Q: What surface does this nanobody cover on its target, an actinomycete protein with a Nudix hydrolase domain?

Target: MPIPPYVAALRSHVGHDLLWLPGVTAVVRRARGPATEVLLVRRVDDGTWTPVTGIVDPGEEPAVAAAREALEEADVVIRVDRLARVGVTDEVAYPNGDRSVYLDLTFACTWVSGEGRVADDESTDVRWCTRDELEDLRPTLAAHMRARIEAALSGESAARFVTG

Starting nanobody: QVQLQESGGGLVQAGGSLRLSCVASGRLSPNDIMVWFRQAPGKERKFVAAILRSATLYAESVKGRFTISRDNAKNTVHLQMNSLKPEDTAVYYCHSLDVGGEDTYWGKGTQVTVSS

Folding the sequences together gives this model.
């Protein structure tokens, strides 16, 4: 995913200083028989697995951003069902020196169509994983990403609020 | 409360082109997902193309031949179909999806028949 134009504009004024940005996570779920599968993408930069994630553009509703990112990053059409988790990230430091902290809004989402495949240059693989398969990915699926997935799979109607 | 009406279908020879239109009776938000599906006789509906804002997605079987576009001022979505093949013969349906999932609408379909 290229740097969004708004972020690039901010960087032209503040350089590598820490930015506070709104982000979304789309935990895309589909039924496979009695099991539920979750869509993961593998990042090119560090080889880790994550759900679909992205930055909310100015004026964009967060649920719309989740759907847009799923389409752009993984070639899937989704419906956004509920807000599952609200939290913030640790500081993310990028190879070019940029630093950001994200407000993360995690949505539980339902797959509508599309096979799910690498759709941009930021990912090397796309995979549908069951809960058991997610456990097998532990070394490359970070704890904070697992927390987002678990919130979306929980069956809870209320969003989880991260407090520490 | 949105009604979708497809038009532009018809009979065309292989290698030819058709342009489908889908007009909405209510206002289409640029934030609605607009999708074309098709259904060949005796088969299930299959995804063809989708557009959300400027982001587009195509089924592999139509990539490079079909182009989806939208004109929000006219509440219209188009599907430009080039290099048509007999395998493209189907009823083509326009579908709108609110991202939040509560309001989804289908058109009645338009027949496309590609003769060999």

A: It covers a helix bearing the target's Val64, Ala67, Arg68 and Leu71, strands carrying Val77 to Val80 and Val112, and nearby loops. All structures and binding outcomes here are computed, and none has been measured. Numbering is sequential along each chain, and substitutions are always in the binder. Each candidate builds on the reference, the best design so far.

Q: What happens to binding with Ile33Val and Val99Lys?

A: It is predicted to weaken, with no reliable pose. In CDR1, Ile33 packs against the target's Val77. In CDR3, Val99 sits against target Ala63, Ala67 and Val80 and hydrogen-bonds to Val80, backbone to backbone. That nonpolar site probably suits a charged lysine poorly.

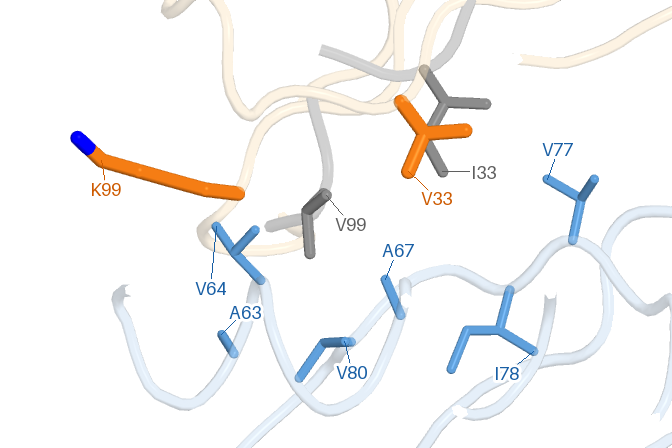
Val99Lys and Ile33Val near target Ala67, Val77 and Val80, with old side chains gray, new ones orange and target residues blue. Each close-up shows one of several predicted models, with close polar atoms joined by dashes; the discussion ignores those that don't recur across predictions.

Q: Do Asn31Tyr and Leu97Tyr make it a weaker binder?

A: No, predicted binding is about unchanged. Tyr31 keeps asparagine's contact with target Val64 and adds Glu61. Tyr97 trades leucine's packing on target Val112 for Arg79 and a hydrogen bond to Ile78's backbone. The added contacts bring no net benefit, so the reference stays.

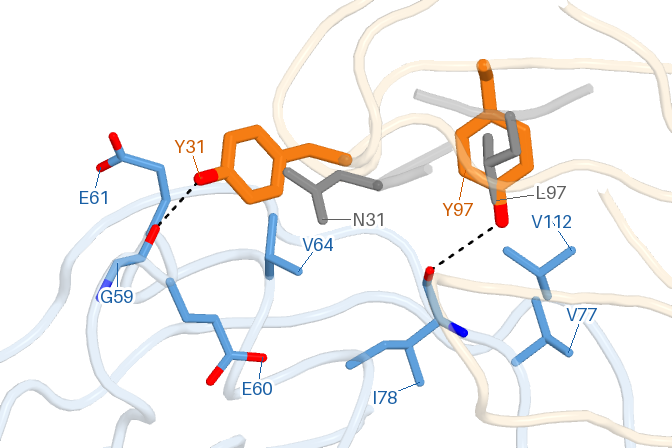
Leu97Tyr and Asn31Tyr with target Glu61, Val64, Ile78 and Val112.

Q: Is binding impaired by Leu52Val and Arg53Lys in CDR2?

A: Yes, it is predicted to be, and the pose becomes uncertain. Leu52 lies against the target's Ala67, Arg68 and Leu71, which a shorter valine may struggle to reach. Arg53 only grazes target Glu60.

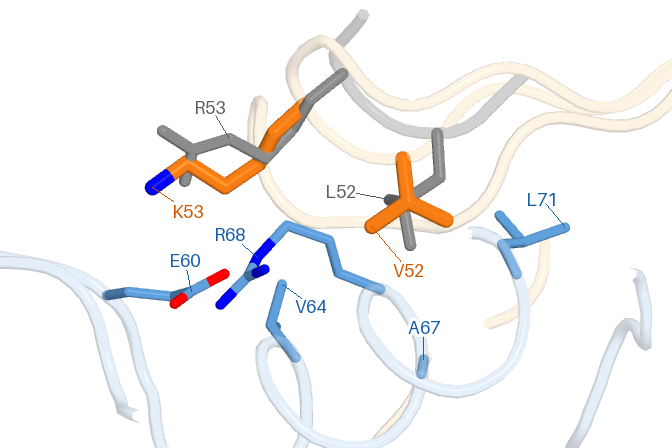
Leu52Val and Arg53Lys with target Glu60, Ala67, Arg68 and Leu71.

Q: Should a candidate with Leu52Arg, Arg53Lys and Thr56Val bind worse than the reference?

A: Yes, worse in the prediction, with no dependable pose. Thr56 has no lasting contact to lose, but arginine at 52 would put positive charge beside the target's Arg68, a plausible liability.

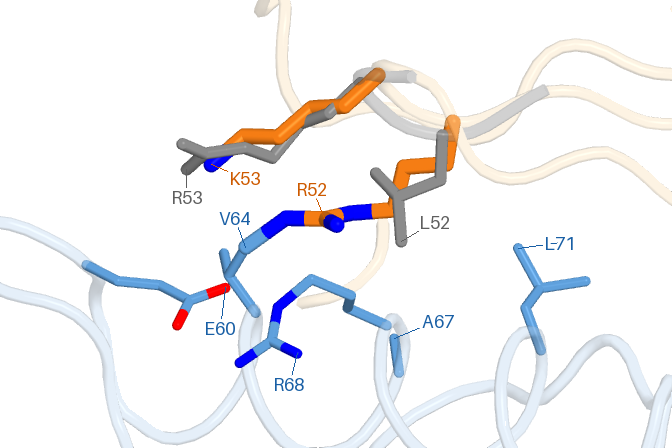
Leu52Arg and Arg53Lys with target Glu60, Arg68 and Leu71.

Q: Relative to the reference, is the Ala55Phe and Gly100Trp candidate tighter or looser?

A: Looser, as modelled, and it cannot be placed with confidence. Ala55 rests on target Leu71, and Gly100 brushes target Val80. Either position may lack room for an aromatic ring.

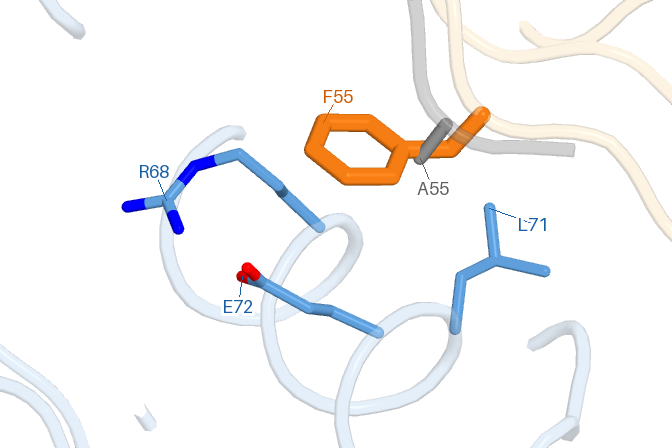
Ala55Phe with target Arg68, Leu71 and Glu72.

Q: What happens with Leu52Trp, Gly100Met and Gly101Tyr?

A: Predicted binding weakens, and no clear pose emerges. Tryptophan may crowd the target helix, while replacing the glycines that skim target Val80 and Arg79 could stiffen CDR3.

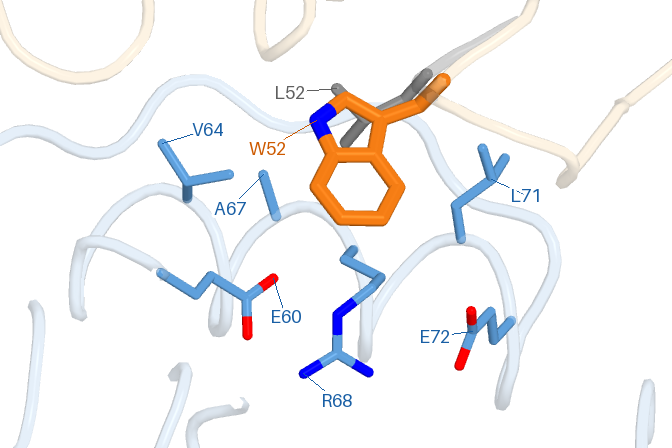
Leu52Trp with target Ala67, Arg68 and Leu71.

Q: Do Arg53Lys and Thr104Asp weaken binding?

A: No, it is predicted to strengthen, and this becomes the reference. Lys53 forms a salt bridge with target Glu60, which arginine hardly reached, despite lying near the like-charged Arg68. Asp104 lightly touches target Arg79, where threonine had no steady contact. Both pair opposite charges, so either may help. Lys53 now looks an unlikely cause of the earlier losses.

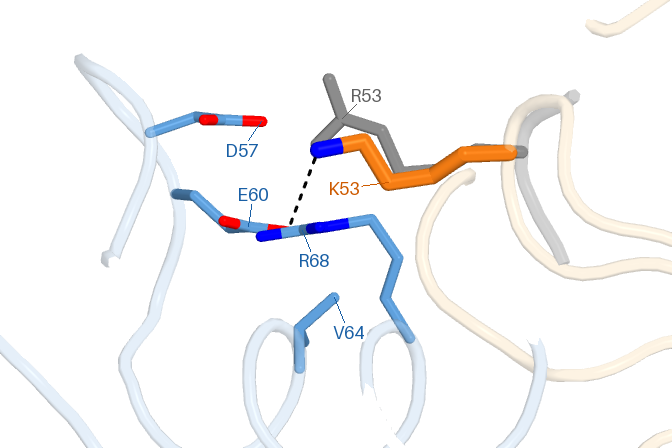
Arg53Lys with target Asp57, Glu60 and Arg68.

Q: Is binding impaired by Leu52Gly, Leu97Phe and Asp104Tyr?

A: Yes, severely in the prediction, leaving no trustworthy pose. Glycine removes the side chain that packs on the target helix, and tyrosine removes the negative charge near target Arg79. Leu97 only brushes the target's strands in this reference.

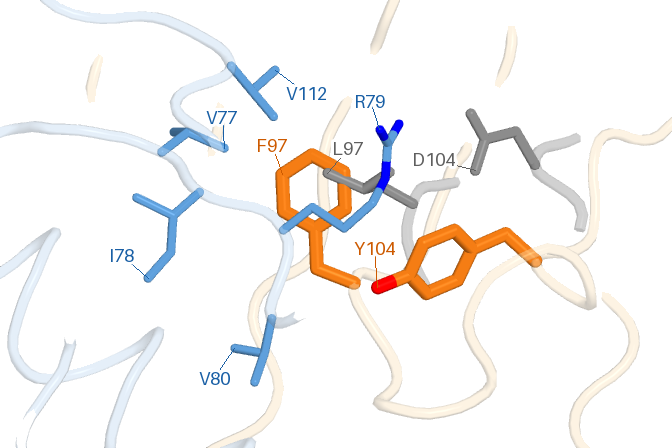
Leu97Phe and Asp104Tyr with target Val77, Arg79 and Val112.

Q: Should Lys53Asn with Gly100Trp bind worse than the reference?

A: Yes, it is expected to bind far worse, with the pose unresolved. Neutral asparagine cannot keep the salt bridge to target Glu60, and tryptophan again puts bulk beside target Val80.

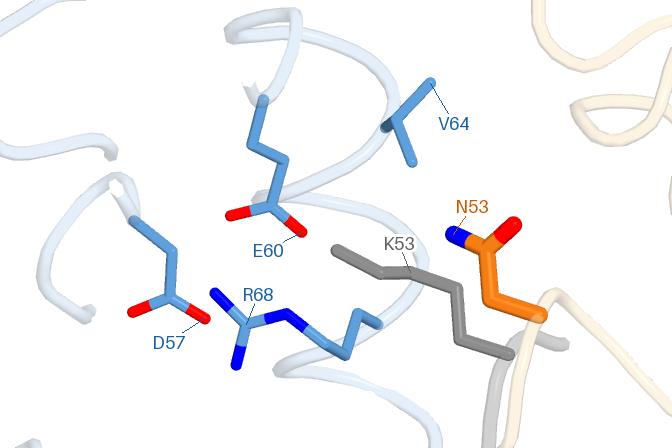
Lys53Asn with target Asp57, Glu60 and Arg68.

Q: Is the Leu97Arg and Val99Thr candidate tighter or looser?

A: Much looser, by prediction, and without a settled pose. Threonine resembles valine in shape but brings a hydroxyl to the nonpolar site at target Ala63, Ala67 and Val80. Arg97 may also be repelled by target Arg79.

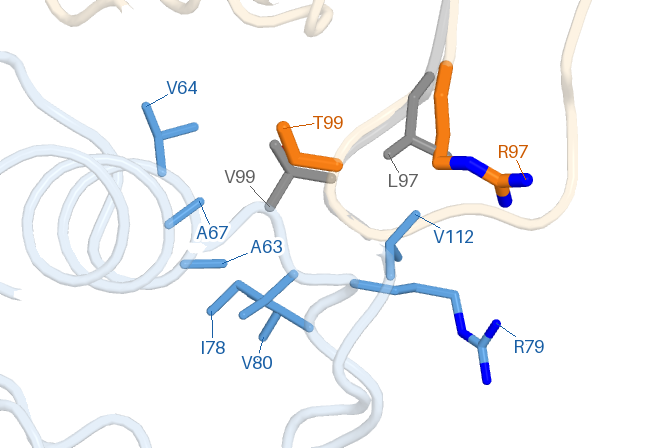
Val99Thr and Leu97Arg with target Ala63, Ala67, Arg79 and Val80.

Q: What happens with Ile33Val and Leu97Ser?

A: Very little; predicted binding is roughly unchanged, and the reference stays. Val33 only grazes target Val77, and Ser97 loses leucine's light contacts. Both side chains seem able to shrink, which points toward Val99Lys as the trouble in the first candidate.

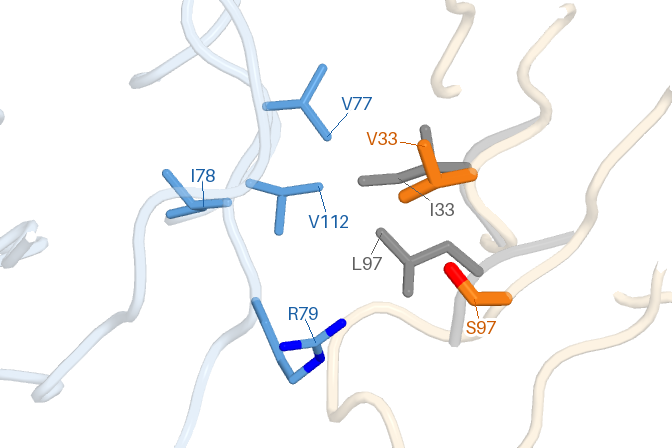
Leu97Ser and Ile33Val with target Val77, Arg79 and Val112.

Q: Do Asn31Arg, Leu97Gln and Gly100His make it a weaker binder?

A: Yes, far weaker as computed, with no convincing pose. Asn31 packs on target Val64, while Leu97 and Gly100 touch the strands only lightly. Those contacts do not explain so large a loss.

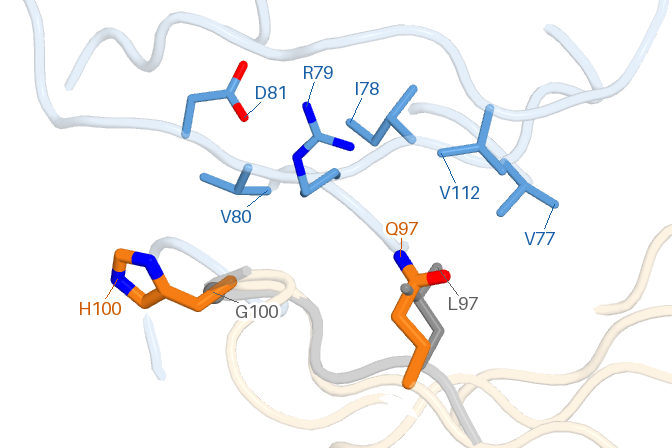
Leu97Gln and Gly100His with target Arg79, Val80 and Val112.

Q: Is binding impaired by Leu52Gln and Lys53Asp?

A: Yes, a large loss is predicted, and the binder's placement is uncertain. Glutamine makes the contact with the target helix polar, and aspartate would face target Glu60 with a like charge.

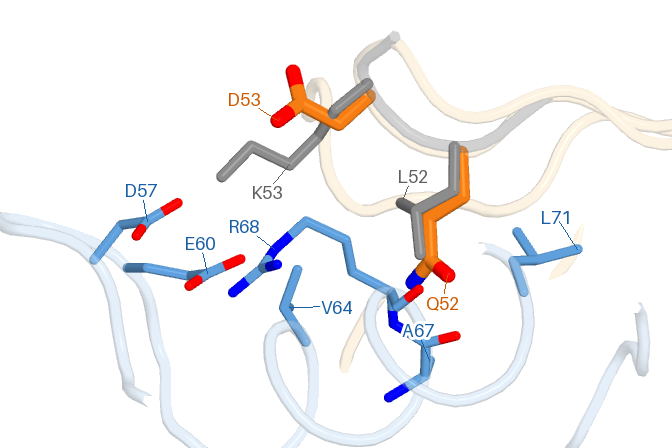
Leu52Gln and Lys53Asp, laid onto the earlier design's pose, with target Glu60, Ala67 and Leu71.

Q: Should Leu97Asn with Gly100Pro bind worse than the reference?

A: Yes, far worse in the model, with no firm pose. Since serine is tolerated at 97, proline is the likelier culprit. It could distort the backbone beside the binder's Val99, which hydrogen-bonds to target Val80.

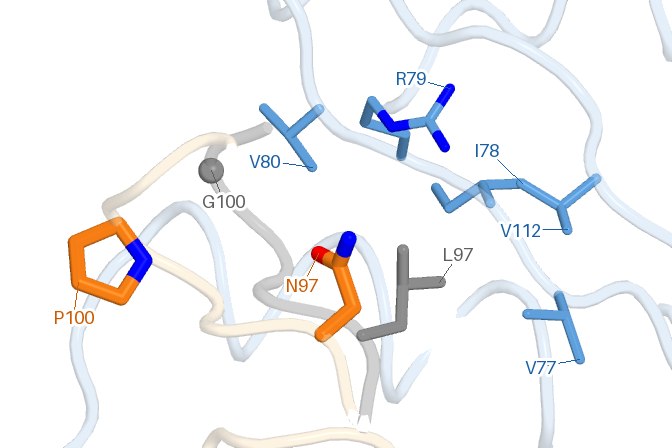
Leu97Asn and Gly100Pro, laid onto the earlier design's pose, with target Arg79, Val80 and Val112.

Q: Is the Leu52Phe and Gly101Pro candidate tighter or looser?

A: It is predicted to be much looser, and its pose is unreliable. Phenylalanine stays hydrophobic but may fit the target helix less well than leucine, and proline restricts CDR3 near target Arg79.

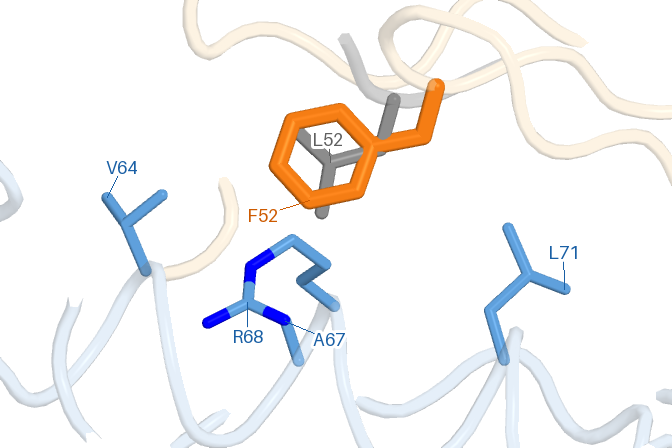
Leu52Phe with target Ala67, Arg68 and Leu71.

Q: What happens with Thr56Leu and Leu57Gly?

A: Predicted binding improves greatly, making this the reference. Leu57's packing on target Leu71 and Asp75 gives way to light touches from Leu56 and Gly57, and Leu52 loses Leu71. However, the binder's Val35 now packs on target Val77, and framework residues Phe37 and Phe47 meet target Ser113 and Gly114. Less bulk at 57 may let the nanobody's body settle closer, though neither substitution is tested alone.

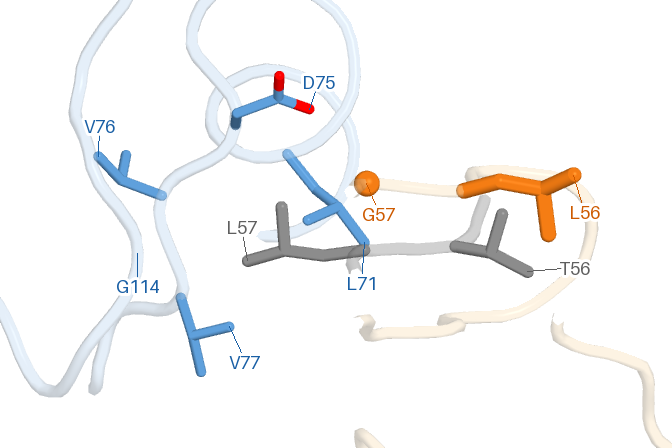
Leu57Gly and Thr56Leu with target Leu71, Asp75, Val77 and Gly114.

Q: Do Ser54Arg, Leu97Met and Gly100Thr weaken binding?

A: No, they are predicted to strengthen it, and all are carried forward. Where serine had no steady contact, Arg54 forms a salt bridge with the target's Asp57 and packs against Arg68 despite their like charges. Met97 keeps leucine's packing on target Val112, and Thr100 grazes Arg79 and Val80. The binder's Gly101 loses a hydrogen bond to target Arg79. The new salt bridge plausibly outweighs that, but its share is not isolated.

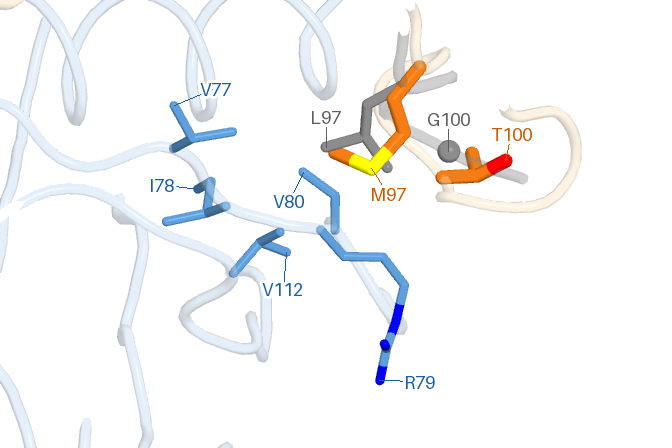
Leu97Met and Gly100Thr with target Arg79, Val80 and Val112.

Q: Is binding impaired by Arg54Asp and Gly57Lys?

A: Yes, predicted binding falls sharply. Lys57 gains packing on target Leu71 and Asp75, plus a salt bridge and a hydrogen bond with Asp75. But Asp54 loses arginine's contacts, including the bridge to target Asp57, and the binder's Phe37, Phe47 and Ala50 lose their packing. A long side chain at 57 may hold the framework away, so local gains can mislead.

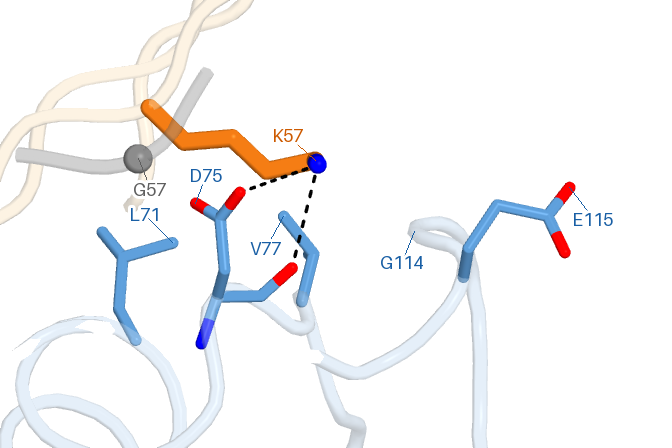
Gly57Lys with target Leu71, Asp75 and Gly114.

Q: Which design is best overall?

A: The one carrying Arg53Lys, Ser54Arg, Thr56Leu, Leu57Gly, Leu97Met, Gly100Thr and Thr104Asp. It is predicted to bind far better than the start, with a confidently modelled interface.

Final nanobody: QVQLQESGGGLVQAGGSLRLSCVASGRLSPNDIMVWFRQAPGKERKFVAAILKRALGYAESVKGRFTISRDNAKNTVHLQMNSLKPEDTAVYYCHSMDVTGEDDYWGKGTQVTVSS

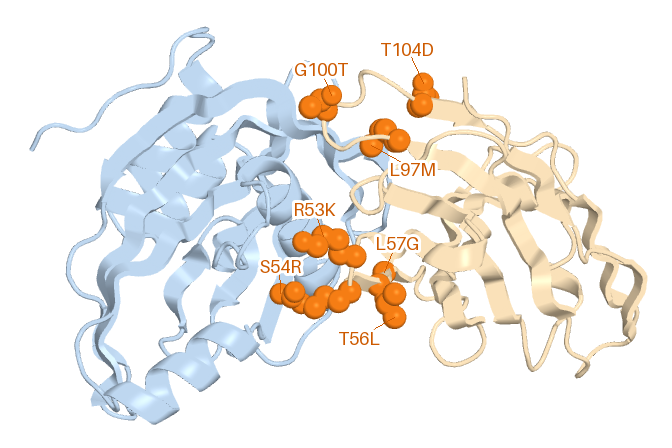
The final complex, with the target pale blue, the binder pale orange and side chains that differ from the start as orange spheres.

Q: What does this target want from a binder?

A: The predictions favor leucine at binder position 52 and valine at 99, giving compact hydrophobic contact with the target helix while Val99's backbone bonds to target Val80. Every candidate replacing either fares worse, though always alongside other substitutions. They also favor positive side chains at 53 and 54, facing target Glu60 and Asp57, and glycine at 57 beside Leu56, with the framework phenylalanines reaching target Ser113 and Gly114. Binder positions 31, 33 and 97 look more forgiving. The predictions argue against acidic residues at 53 or 54, long side chains at 57, and rings or proline at 100 and 101.